# Fitting a nanobody to a bacterial peptidase domain

The target is a peptidase S24/S26A/S26B/S26C domain-containing protein from Candidatus Curtissbacteria, possibly just one domain of it. The site is a largely hydrophobic patch of strands and neighboring loops, with several positively charged side chains.

Target sequence: MRLLPFSRFIVHEHSMIPAYKPGDHVLTFNWSLPRVGDVVVFMQQGKSFIKRIEKVENGEVFISGDNKKESAKFSPIDQKDIIGKVIFRY

Starting nanobody, 118 residues: EVQLVESGGGLVQPGGSLTLSCAASGFTFSSYVMAWYRQAPGKKRELVAGVLPNGRAVYMDSVKGRFTISRDNAKNSVYLQMNSLRAEDTAVYYCAAMSLSFSGPDYWGQGTLVTVSS

In silico complex, binder last:
Amino acid sequence: MRLLPFSRFIVHEHSMIPAYKPGDHVLTFNWSLPRVGDVVVFMQQGKSFIKRIEKVENGEVFISGDNKKESAKFSPIDQKDIIGKVIFRY
Amino acid sequence: EVQLVESGGGLVQPGGSLTLSCAASGFTFSSYVMAWYRQAPGKKRELVAGVLPNGRAVYMDSVKGRFTISRDNAKNSVYLQMNSLRAEDTAVYYCAAMSLSFSGPDYWGQGTLVTVSS
């Protein structure tokens, strides 16, 4: 469980357009289990990313971007790499 | 001066219901995340539920489906409806306020005791 229940991030990527655009600020809730349909922030190779959960199997979390024109092939991520689910944009 | 004043605590039987209230003053209530925390004897204070300025709520899994947090920005008040109470819900319940800086709660109430006992 993360140290703090909430975290803030700024969206820099285009993969979640139209729901989240570059420059948006998002708040995550870090103390809940990831579920299908949640938008999450996760860490990979020292960088943070925002994506939607499509499926959860055996601790592996399958993610996609909402912007299907820029959808890339997705490797599953480990649940422990998820910082939190996005609950607020501002 | 900032004040958060809880009320509504008491003794209730398992399966019962209780509503906690928190009246806030001294800060811009409508821009804060409001939350309920609880502390059982011998345990660390833990988040129970939070409600964002826009009314969206978050819950710890242990209370989801049983507790409902809500806010009334016109009355500077936050509420916790507790249903299907269990012995493990026994704790002192604290109202808390967090700015969007999210470095942790900025303000705490004095607490109200909830005892769930048969």
């Amino acid at each position: 469980m993360r140290l703090l229940p909430f975290s803030r991030f700024i969206v820099h990527e285009h993969s979640m357009i139209p729901a989240y655009k570059p420059g948006d600020h998002v708040l995550t809730f870090n103390w809940s289990l990831p579920r299908v349909g949640d938008v999450v922030v996760f860490m990979q190779q020292g960088k943070s990313f925002i994506k939607r959960i499509e499926k959860v199997e055996n601790g592996e979390v399958f993610i996609s971007g909402d912007n299907k024109k820029e959808s890339a092939k997705f490797s599953p991520i480990d649940q422990k790499d998820i910082i939190g689910k996005v609950i607020f944009r501002y | 001066e900032v004040q958060l004043v809880e009320s509504g605590g008491g003794l209730v039987q398992p399966g019962g219901s209780l509503t906690l209230s928190c009246a806030a003053s001294g800060f811009t209530f409508s821009s804060y995340v409001m939350a309920w925390y609880r502390q059982a004897p011998g345990k660390k204070r833990e988040l129970v539920a939070g409600v964002l300025p826009n009314g969206r709520a978050v819950y710890m899994d242990s209370v989801k489906g049983r507790f409902t947090i809500s806010r009334d920005n016109a009355k500077n008040s936050v509420y916790l409806q507790m249903n299907s109470l269990r012995a493990e819900d026994t704790a002192v319940y604290y109202c808390a306020a967090m700015s969007l800086s999210f470095s942790g709660p900025d303000y705490w109430g004095q607490g109200t005791l909830v005892t769930v006992s048969s």

Numbering runs sequentially along each chain rather than following an antibody scheme. Every structure and outcome here comes from comparing computed models, and nothing is measured. Each variant is judged against the reference, the best design so far.

## 1. What do R56F and L100I do?

In the binder's CDR2 loop, Arg56 lies against target Ile87 and hydrogen-bonds to its backbone. In CDR3, the backbone of Leu100 bonds to target Arg8. The swaps are predicted to be neutral. Phe56 still meets Ile87 and Ile100 only grazes Arg8, so neither lost hydrogen bond seems essential here. The starting design remains the reference.

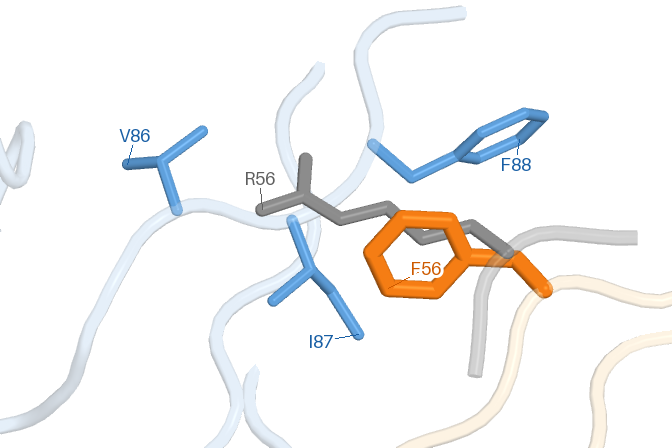
R56F, with the old side chain gray, the new one orange, and target Val86, Ile87 and Phe88 blue. In every panel, a dashed line is a polar contact in that particular model; the text counts only contacts that most of the models share.

## 2. How do V33E and R56G fare?

Binder Val33, in CDR1, just reaches target Phe6, while Arg56 holds target Ile87. Predicted affinity falls. The variant cannot be placed reliably, but a charge near an aromatic ring or a more flexible CDR2 could be responsible.

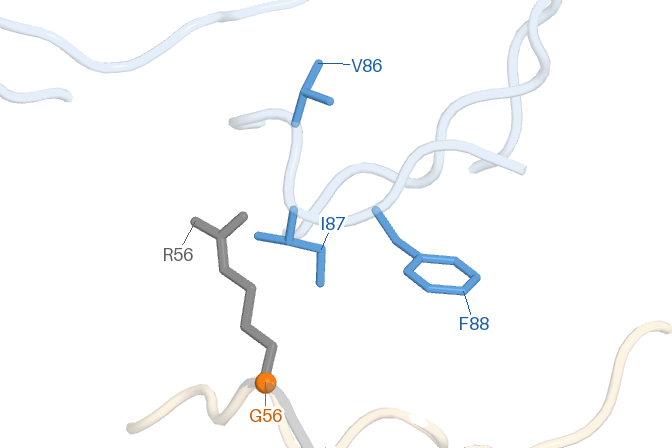
R56G laid onto the reference pose, beside target Val86, Ile87 and Phe88.

## 3. What happens with M98N and F102Y?

Binder Met98 rests on target Phe6, and binder Phe102 on target Phe6, Arg8 and Leu27. This variant scores below the reference, and its position is uncertain. Both swaps add polarity, which may suit this greasy surface poorly.

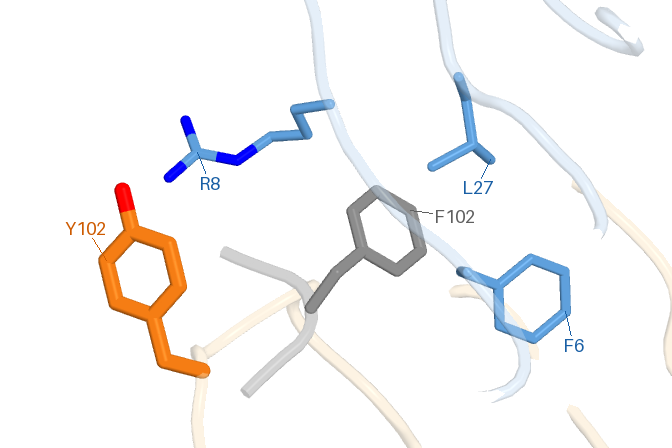
F102Y laid onto the reference pose, near target Phe6, Arg8 and Leu27.

## 4. What about R56N with M98Y?

These swaps replace binder Arg56, bonded to the backbone of target Ile87, and Met98, which sits against target Phe6. Predicted affinity rises sharply, making this the new reference.

The binder shifts. Asn56 has no steady partner, but Tyr98 touches target Phe6, Arg8 and Leu27 and hydrogen-bonds to the Phe6 backbone. Binder Leu47 and Pro53 gain contacts with target Pro5 and Phe88 respectively, and the binder's Ser99 backbone bonds to Arg8. Binder Lys64 also moves away from the like-charged target Arg35. Tyrosine's broad ring and hydroxyl offer a plausible explanation, though neither swap is tested alone.

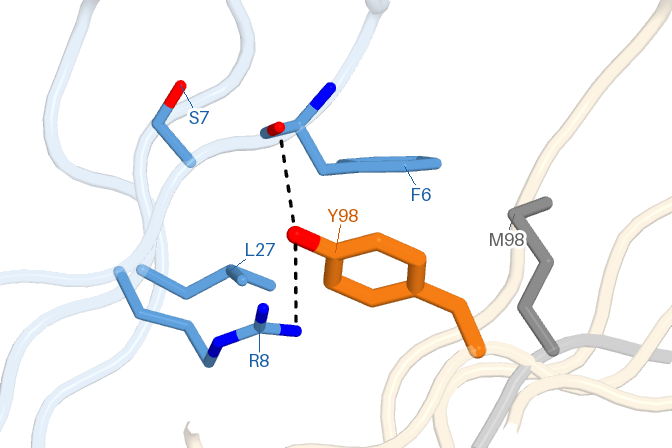
M98Y among target Phe6, Ser7, Arg8 and Leu27.

## 5. Where do V58A and F102L lead?

Binder Val58 touches target Phe6 and Phe29, while Phe102 now lies along target Arg8, Phe9 and Ile10. The modelled interaction gets much weaker, with no dependable pose. Shrinking both side chains probably leaves less hydrophobic surface to bury.

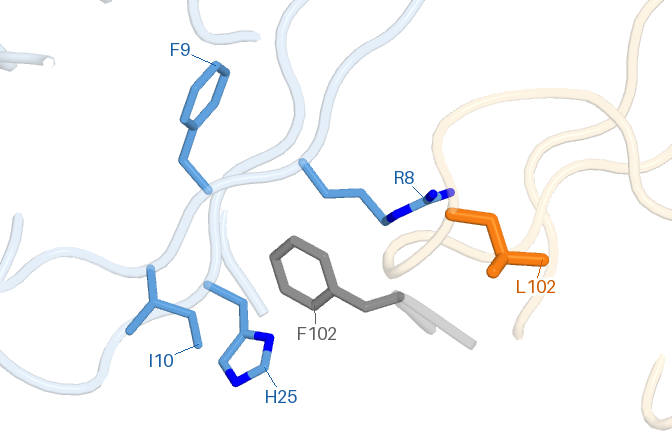
F102L laid onto the reference pose, by target Arg8, Phe9 and Ile10.

## 6. How do the charges of N54K and F102D play out?

Binder Asn54 leans on target Phe88, and Phe102 on the target stretch from Arg8 to Ile10. The pair is predicted to be strongly deleterious. Aspartate could in principle pair with Arg8, but no trustworthy arrangement emerges. Burying either new charge may be costly.

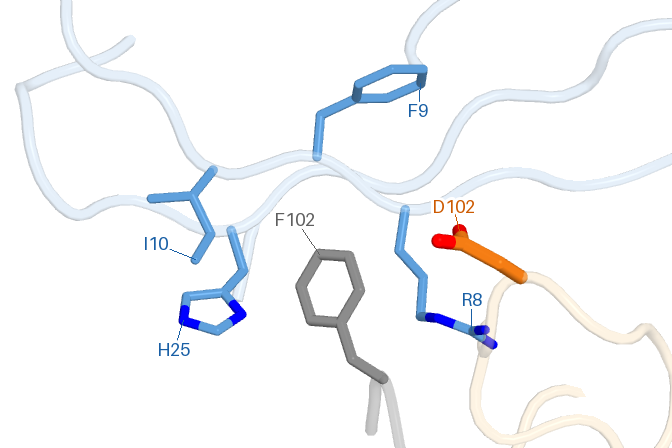
F102D laid onto the reference pose, near target Arg8, Phe9 and Ile10.

## 7. What comes of S99W and F102Q?

Binder Ser99 bonds to target Arg8 through its backbone, and Phe102 covers that arginine and the next two residues. Predicted affinity drops steeply, and the pose is unresolved. Tryptophan may crowd the loop, or glutamine may be too polar to replace the ring.

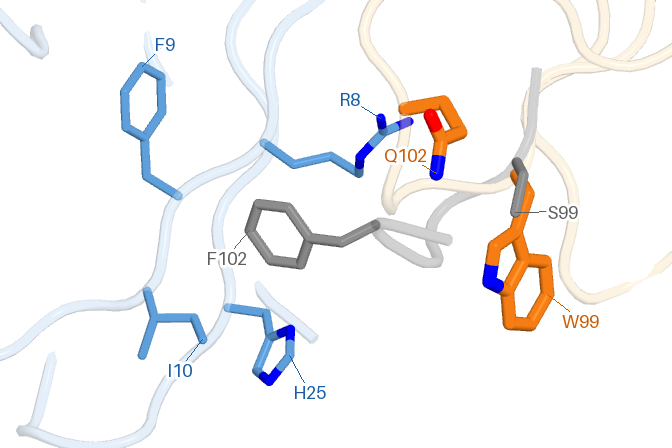
F102Q and S99W laid onto the reference pose, by target Arg8, Phe9 and Ile10.

## 8. Do Y98Q and F102Y make a difference?

Binder Tyr98 spans target Phe6, Arg8 and Leu27, sharing Arg8 with binder Phe102. The variant scores far below the reference and cannot be positioned with confidence. Losing the ring at 98 is a likely cost, though the added hydroxyl at 102, also present in variant 3, could contribute.

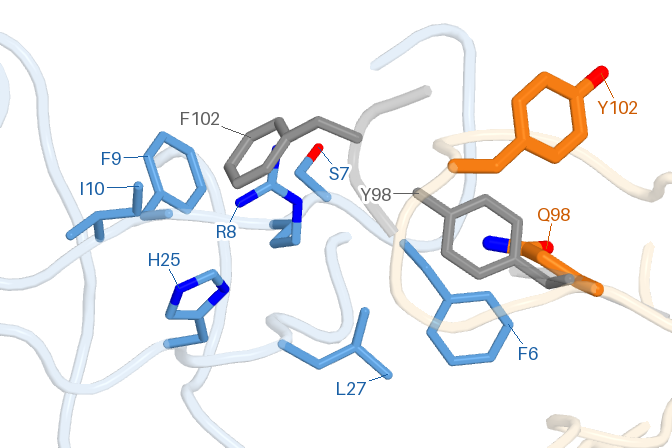
Y98Q and F102Y with target Phe6 through Ile10, His25 and Leu27.

## 9. What follows from S101N and F102P?

Binder Ser101 only brushes target Arg8, while Phe102 lies against target Arg8, Phe9 and Ile10. This variant is predicted to bind more tightly and becomes the reference.

Asn101 now rests against Arg8 and hydrogen-bonds to it, and Pro102 settles on target Phe6 and Leu27. Binder Tyr98 gives up its hydrogen bond and its contacts with Arg8 and Leu27, but gains target Pro5. An amide is a good acceptor for arginine, and proline may stiffen the loop while supplying a compact nonpolar surface. Their contributions cannot be separated.

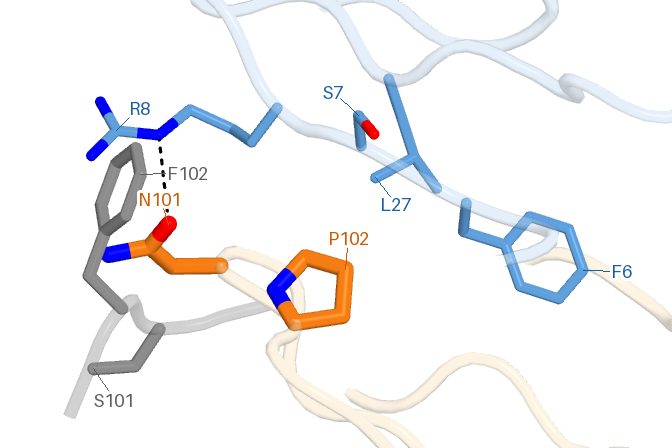
F102P and S101N near target Phe6, Arg8 and Leu27, with the old binder laid onto the new pose.

## 10. How does the interface respond to L100I and N101E?

Binder Leu100 now touches target Phe88 and Tyr90, with a backbone hydrogen bond to the latter, and Asn101 bonds to target Arg8. Predicted affinity falls a long way. Ile100 keeps Tyr90 but loses Phe88, and binder Pro102 leaves target Phe6. Glu101 makes only a backbone bond to Arg8, with no salt bridge, suggesting that fit matters more here than opposite charge.

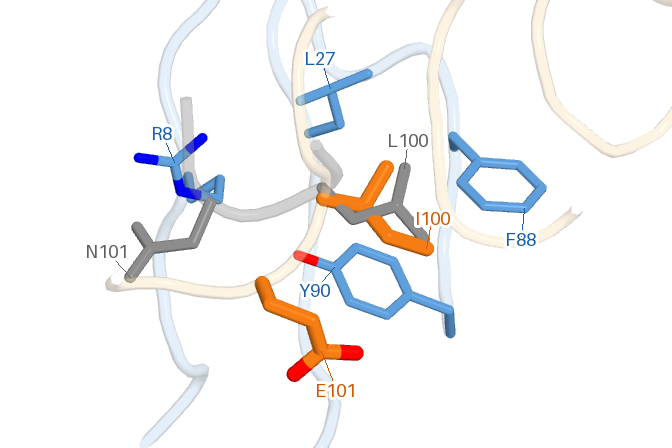
L100I and N101E with target Arg8, Leu27, Phe88 and Tyr90.

## 11. What is the effect of Y59L and P102H?

Binder Tyr59 skims target Phe29, and Pro102 sits on target Phe6 and Leu27. The variant is predicted to bind far more weakly, and its placement is doubtful. Histidine may disrupt a loop shape set by proline, although Tyr59 could also support the nanobody's own fold.

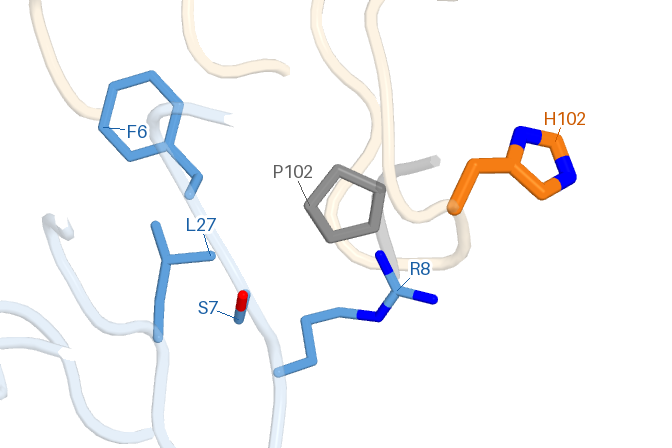
P102H beside target Phe6, Ser7, Arg8 and Leu27.

## 12. What do P53L and N101D change?

Binder Pro53 contacts target Phe88, and Asn101 engages target Arg8. The modelled interaction weakens greatly. Leu53 retains Phe88, but Asp101 hardly reaches Arg8, and binder Pro102 loses target Phe6 and Leu27. Again an acid fails to pair with the arginine, perhaps because the loop sits differently.

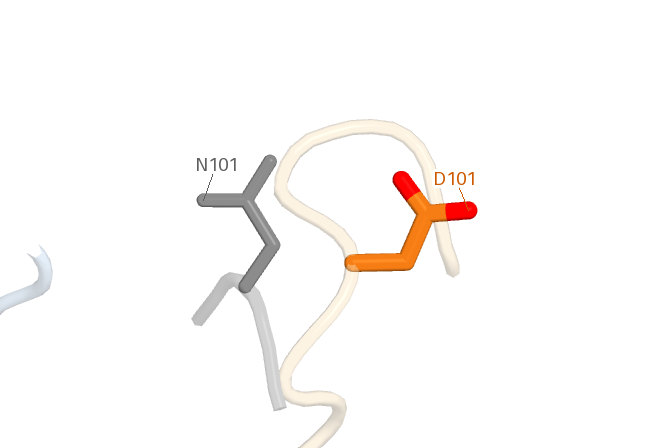
N101D, with the old binder laid onto the new pose.

## 13. How do L52P and Y98D compare with the reference?

Binder Leu52 touches target Ile87 and Phe88, while Tyr98 covers target Pro5 and Phe6. The variant scores far lower. Pro52 keeps both partners and adds target Leu27, yet Asp98 scarcely meets Phe6. The binder also loses its hydrogen bonds from Leu100 and Asn101. Putting a charge in place of a ring plausibly unsettles CDR3.

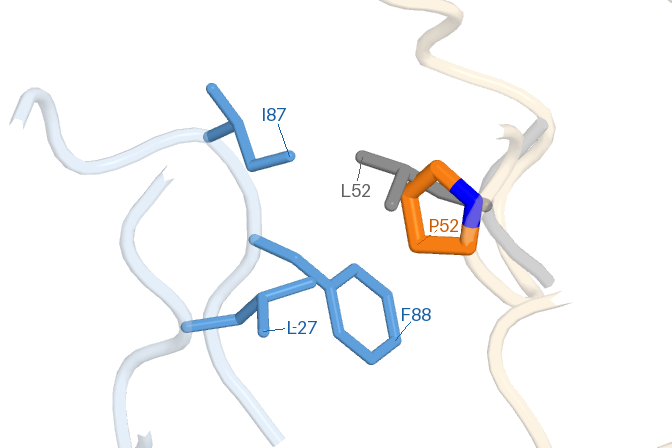
L52P with target Leu27, Ile87 and Phe88.

## 14. What if P53H accompanies Y98N?

Binder Pro53 lies against target Phe88, and Tyr98 against target Pro5 and Phe6. These swaps are predicted to be highly deleterious. There is no reliable pose to inspect, but both put more polar groups against nonpolar partners, a possible cause.

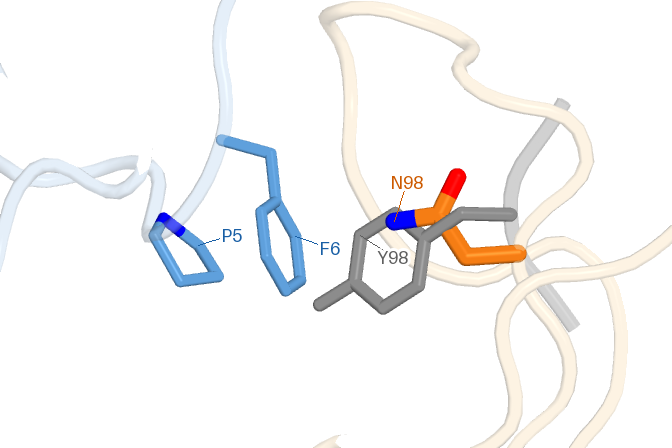
Y98N beside target Pro5 and Phe6.

## 15. How do N101I and P102H turn out?

Binder Asn101 bonds to target Arg8, and neighboring Pro102 touches target Phe6 and Leu27. Predicted affinity plunges. Both replacements make only glancing contact with Arg8. Isoleucine's side chain cannot hydrogen-bond and histidine misses proline's partners, which probably explains the loss.

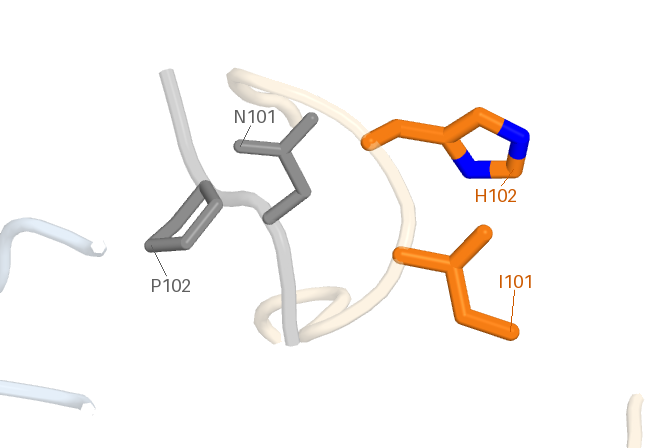
P102H and N101I, with the old binder laid onto the new pose.

## 16. What results from V33N and S103F?

Binder Val33 now rests on target Phe6, while Ser103 lightly touches target Leu4. The variant scores far below the reference, without a convincing pose. As in variant 2, a polar residue at 33 may suit Phe6 poorly, and the ring at 103 may lack room.

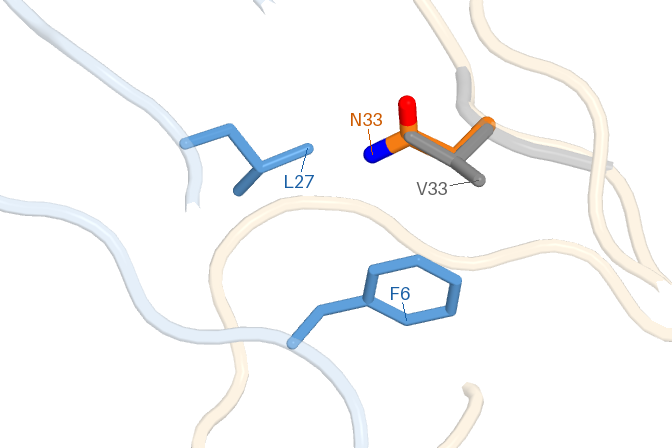
V33N laid onto the reference pose, near target Phe6 and Leu27.

## 17. What happens when L100M joins P102F?

Binder Leu100 contacts target Phe88 and Tyr90, and Pro102 contacts target Phe6 and Leu27. Much weaker binding is predicted. The restored Phe102 keeps proline's partners, but Met100 loses Phe88 and the backbone bond to Tyr90, and binder Asn101 no longer bonds to target Arg8. Hydrophobicity alone seems insufficient without the matching loop shape.

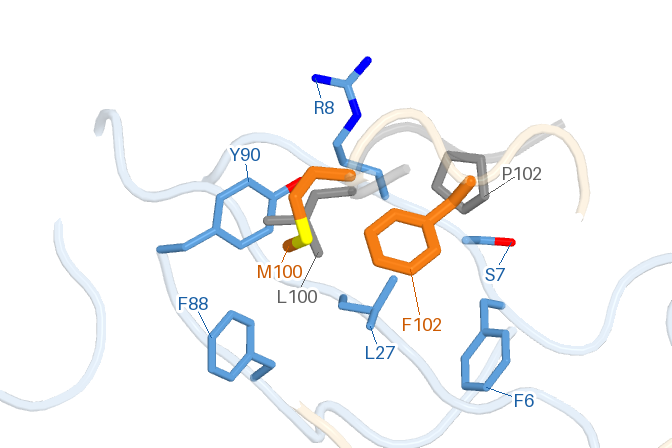
P102F and L100M with target Phe6, Arg8, Leu27, Phe88 and Tyr90.

## 18. What do L52A, N56R and S103G do together?

Binder Leu52 touches target Ile87 and Phe88, Asn56 has no lasting contact, and Ser103 grazes target Leu4. The modelled interaction gets stronger, and all three swaps enter the reference.

Ala52 keeps only Phe88, while Gly103 stays marginal. The restored Arg56 lies against Ile87 and hydrogen-bonds to the backbone of target Val86, despite the nearby positive charge of target Lys85. Arginine's reach may be useful, and alanine may make room for it, but no swap is isolated.

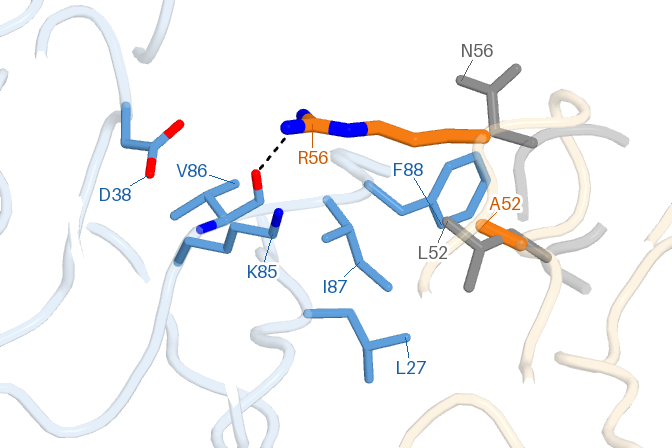
L52A and N56R with target Lys85, Val86, Ile87 and Phe88.

## 19. How do P53W and N101Q affect the fit?

Binder Pro53 meets target Phe88, and Asn101 bonds to target Arg8. Predicted affinity falls sharply. Trp53 reaches both Phe88 and target Tyr90, but binder Leu100 loses Phe88 and its bond to Tyr90, and Gln101 only skims Arg8. Tryptophan may displace Leu100, and the longer amide may be poorly positioned.

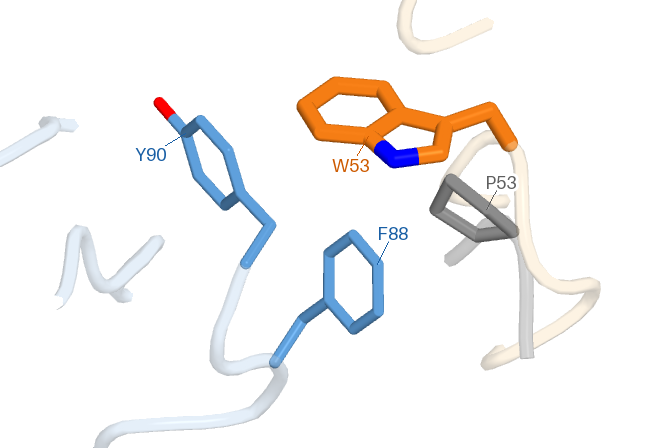
P53W beside target Phe88 and Tyr90.

## The resulting design

Variant 18 is the best overall, scoring far above the start with a confidently predicted interface. It carries L52A, M98Y, S101N, F102P and S103G, with position 56 back to its original arginine.

Final sequence: EVQLVESGGGLVQPGGSLTLSCAASGFTFSSYVMAWYRQAPGKKRELVAGVAPNGRAVYMDSVKGRFTISRDNAKNSVYLQMNSLRAEDTAVYYCAAYSLNPGGPDYWGQGTLVTVSS

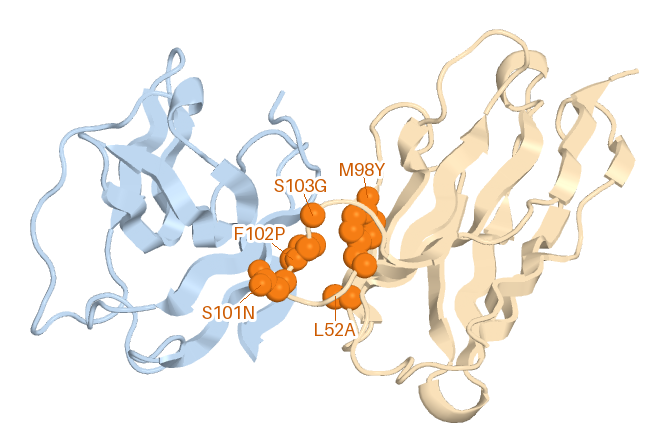
The final complex, with the target pale blue, the binder pale orange and side chains that differ from the start as orange spheres.

## What this target wants

The predictions favor nonpolar cover for target Phe6, Leu27, Ile87 and Phe88, supported by a few hydrogen bonds. Because swaps always come in groups, preferences at single positions are inferences.

In the binder's CDR3, they favor an aromatic Tyr98 over target Pro5 and Phe6, Leu100 against target Phe88 and Tyr90, the short neutral amide of Asn101 at target Arg8, and a compact Pro102 on target Phe6, Ser7 and Leu27. In CDR2, the modestly sized Ala52, Pro53 and Asn54 surround target Phe88, while the long Arg56 reaches the target backbone. Binder Val33 and Val58 add hydrophobic contact with Phe6, and framework Leu47 and Met60, which are never varied, cover target Trp31.

The predictions disfavor variants with polar residues at binder position 33, amides or an acid at 98, bulkier residues at 53, or substitutes for Leu100 and Pro102 once that loop is seated. Acids placed near target Arg8 also fare poorly, so matching the shape of this surface looks more useful than matching its charge.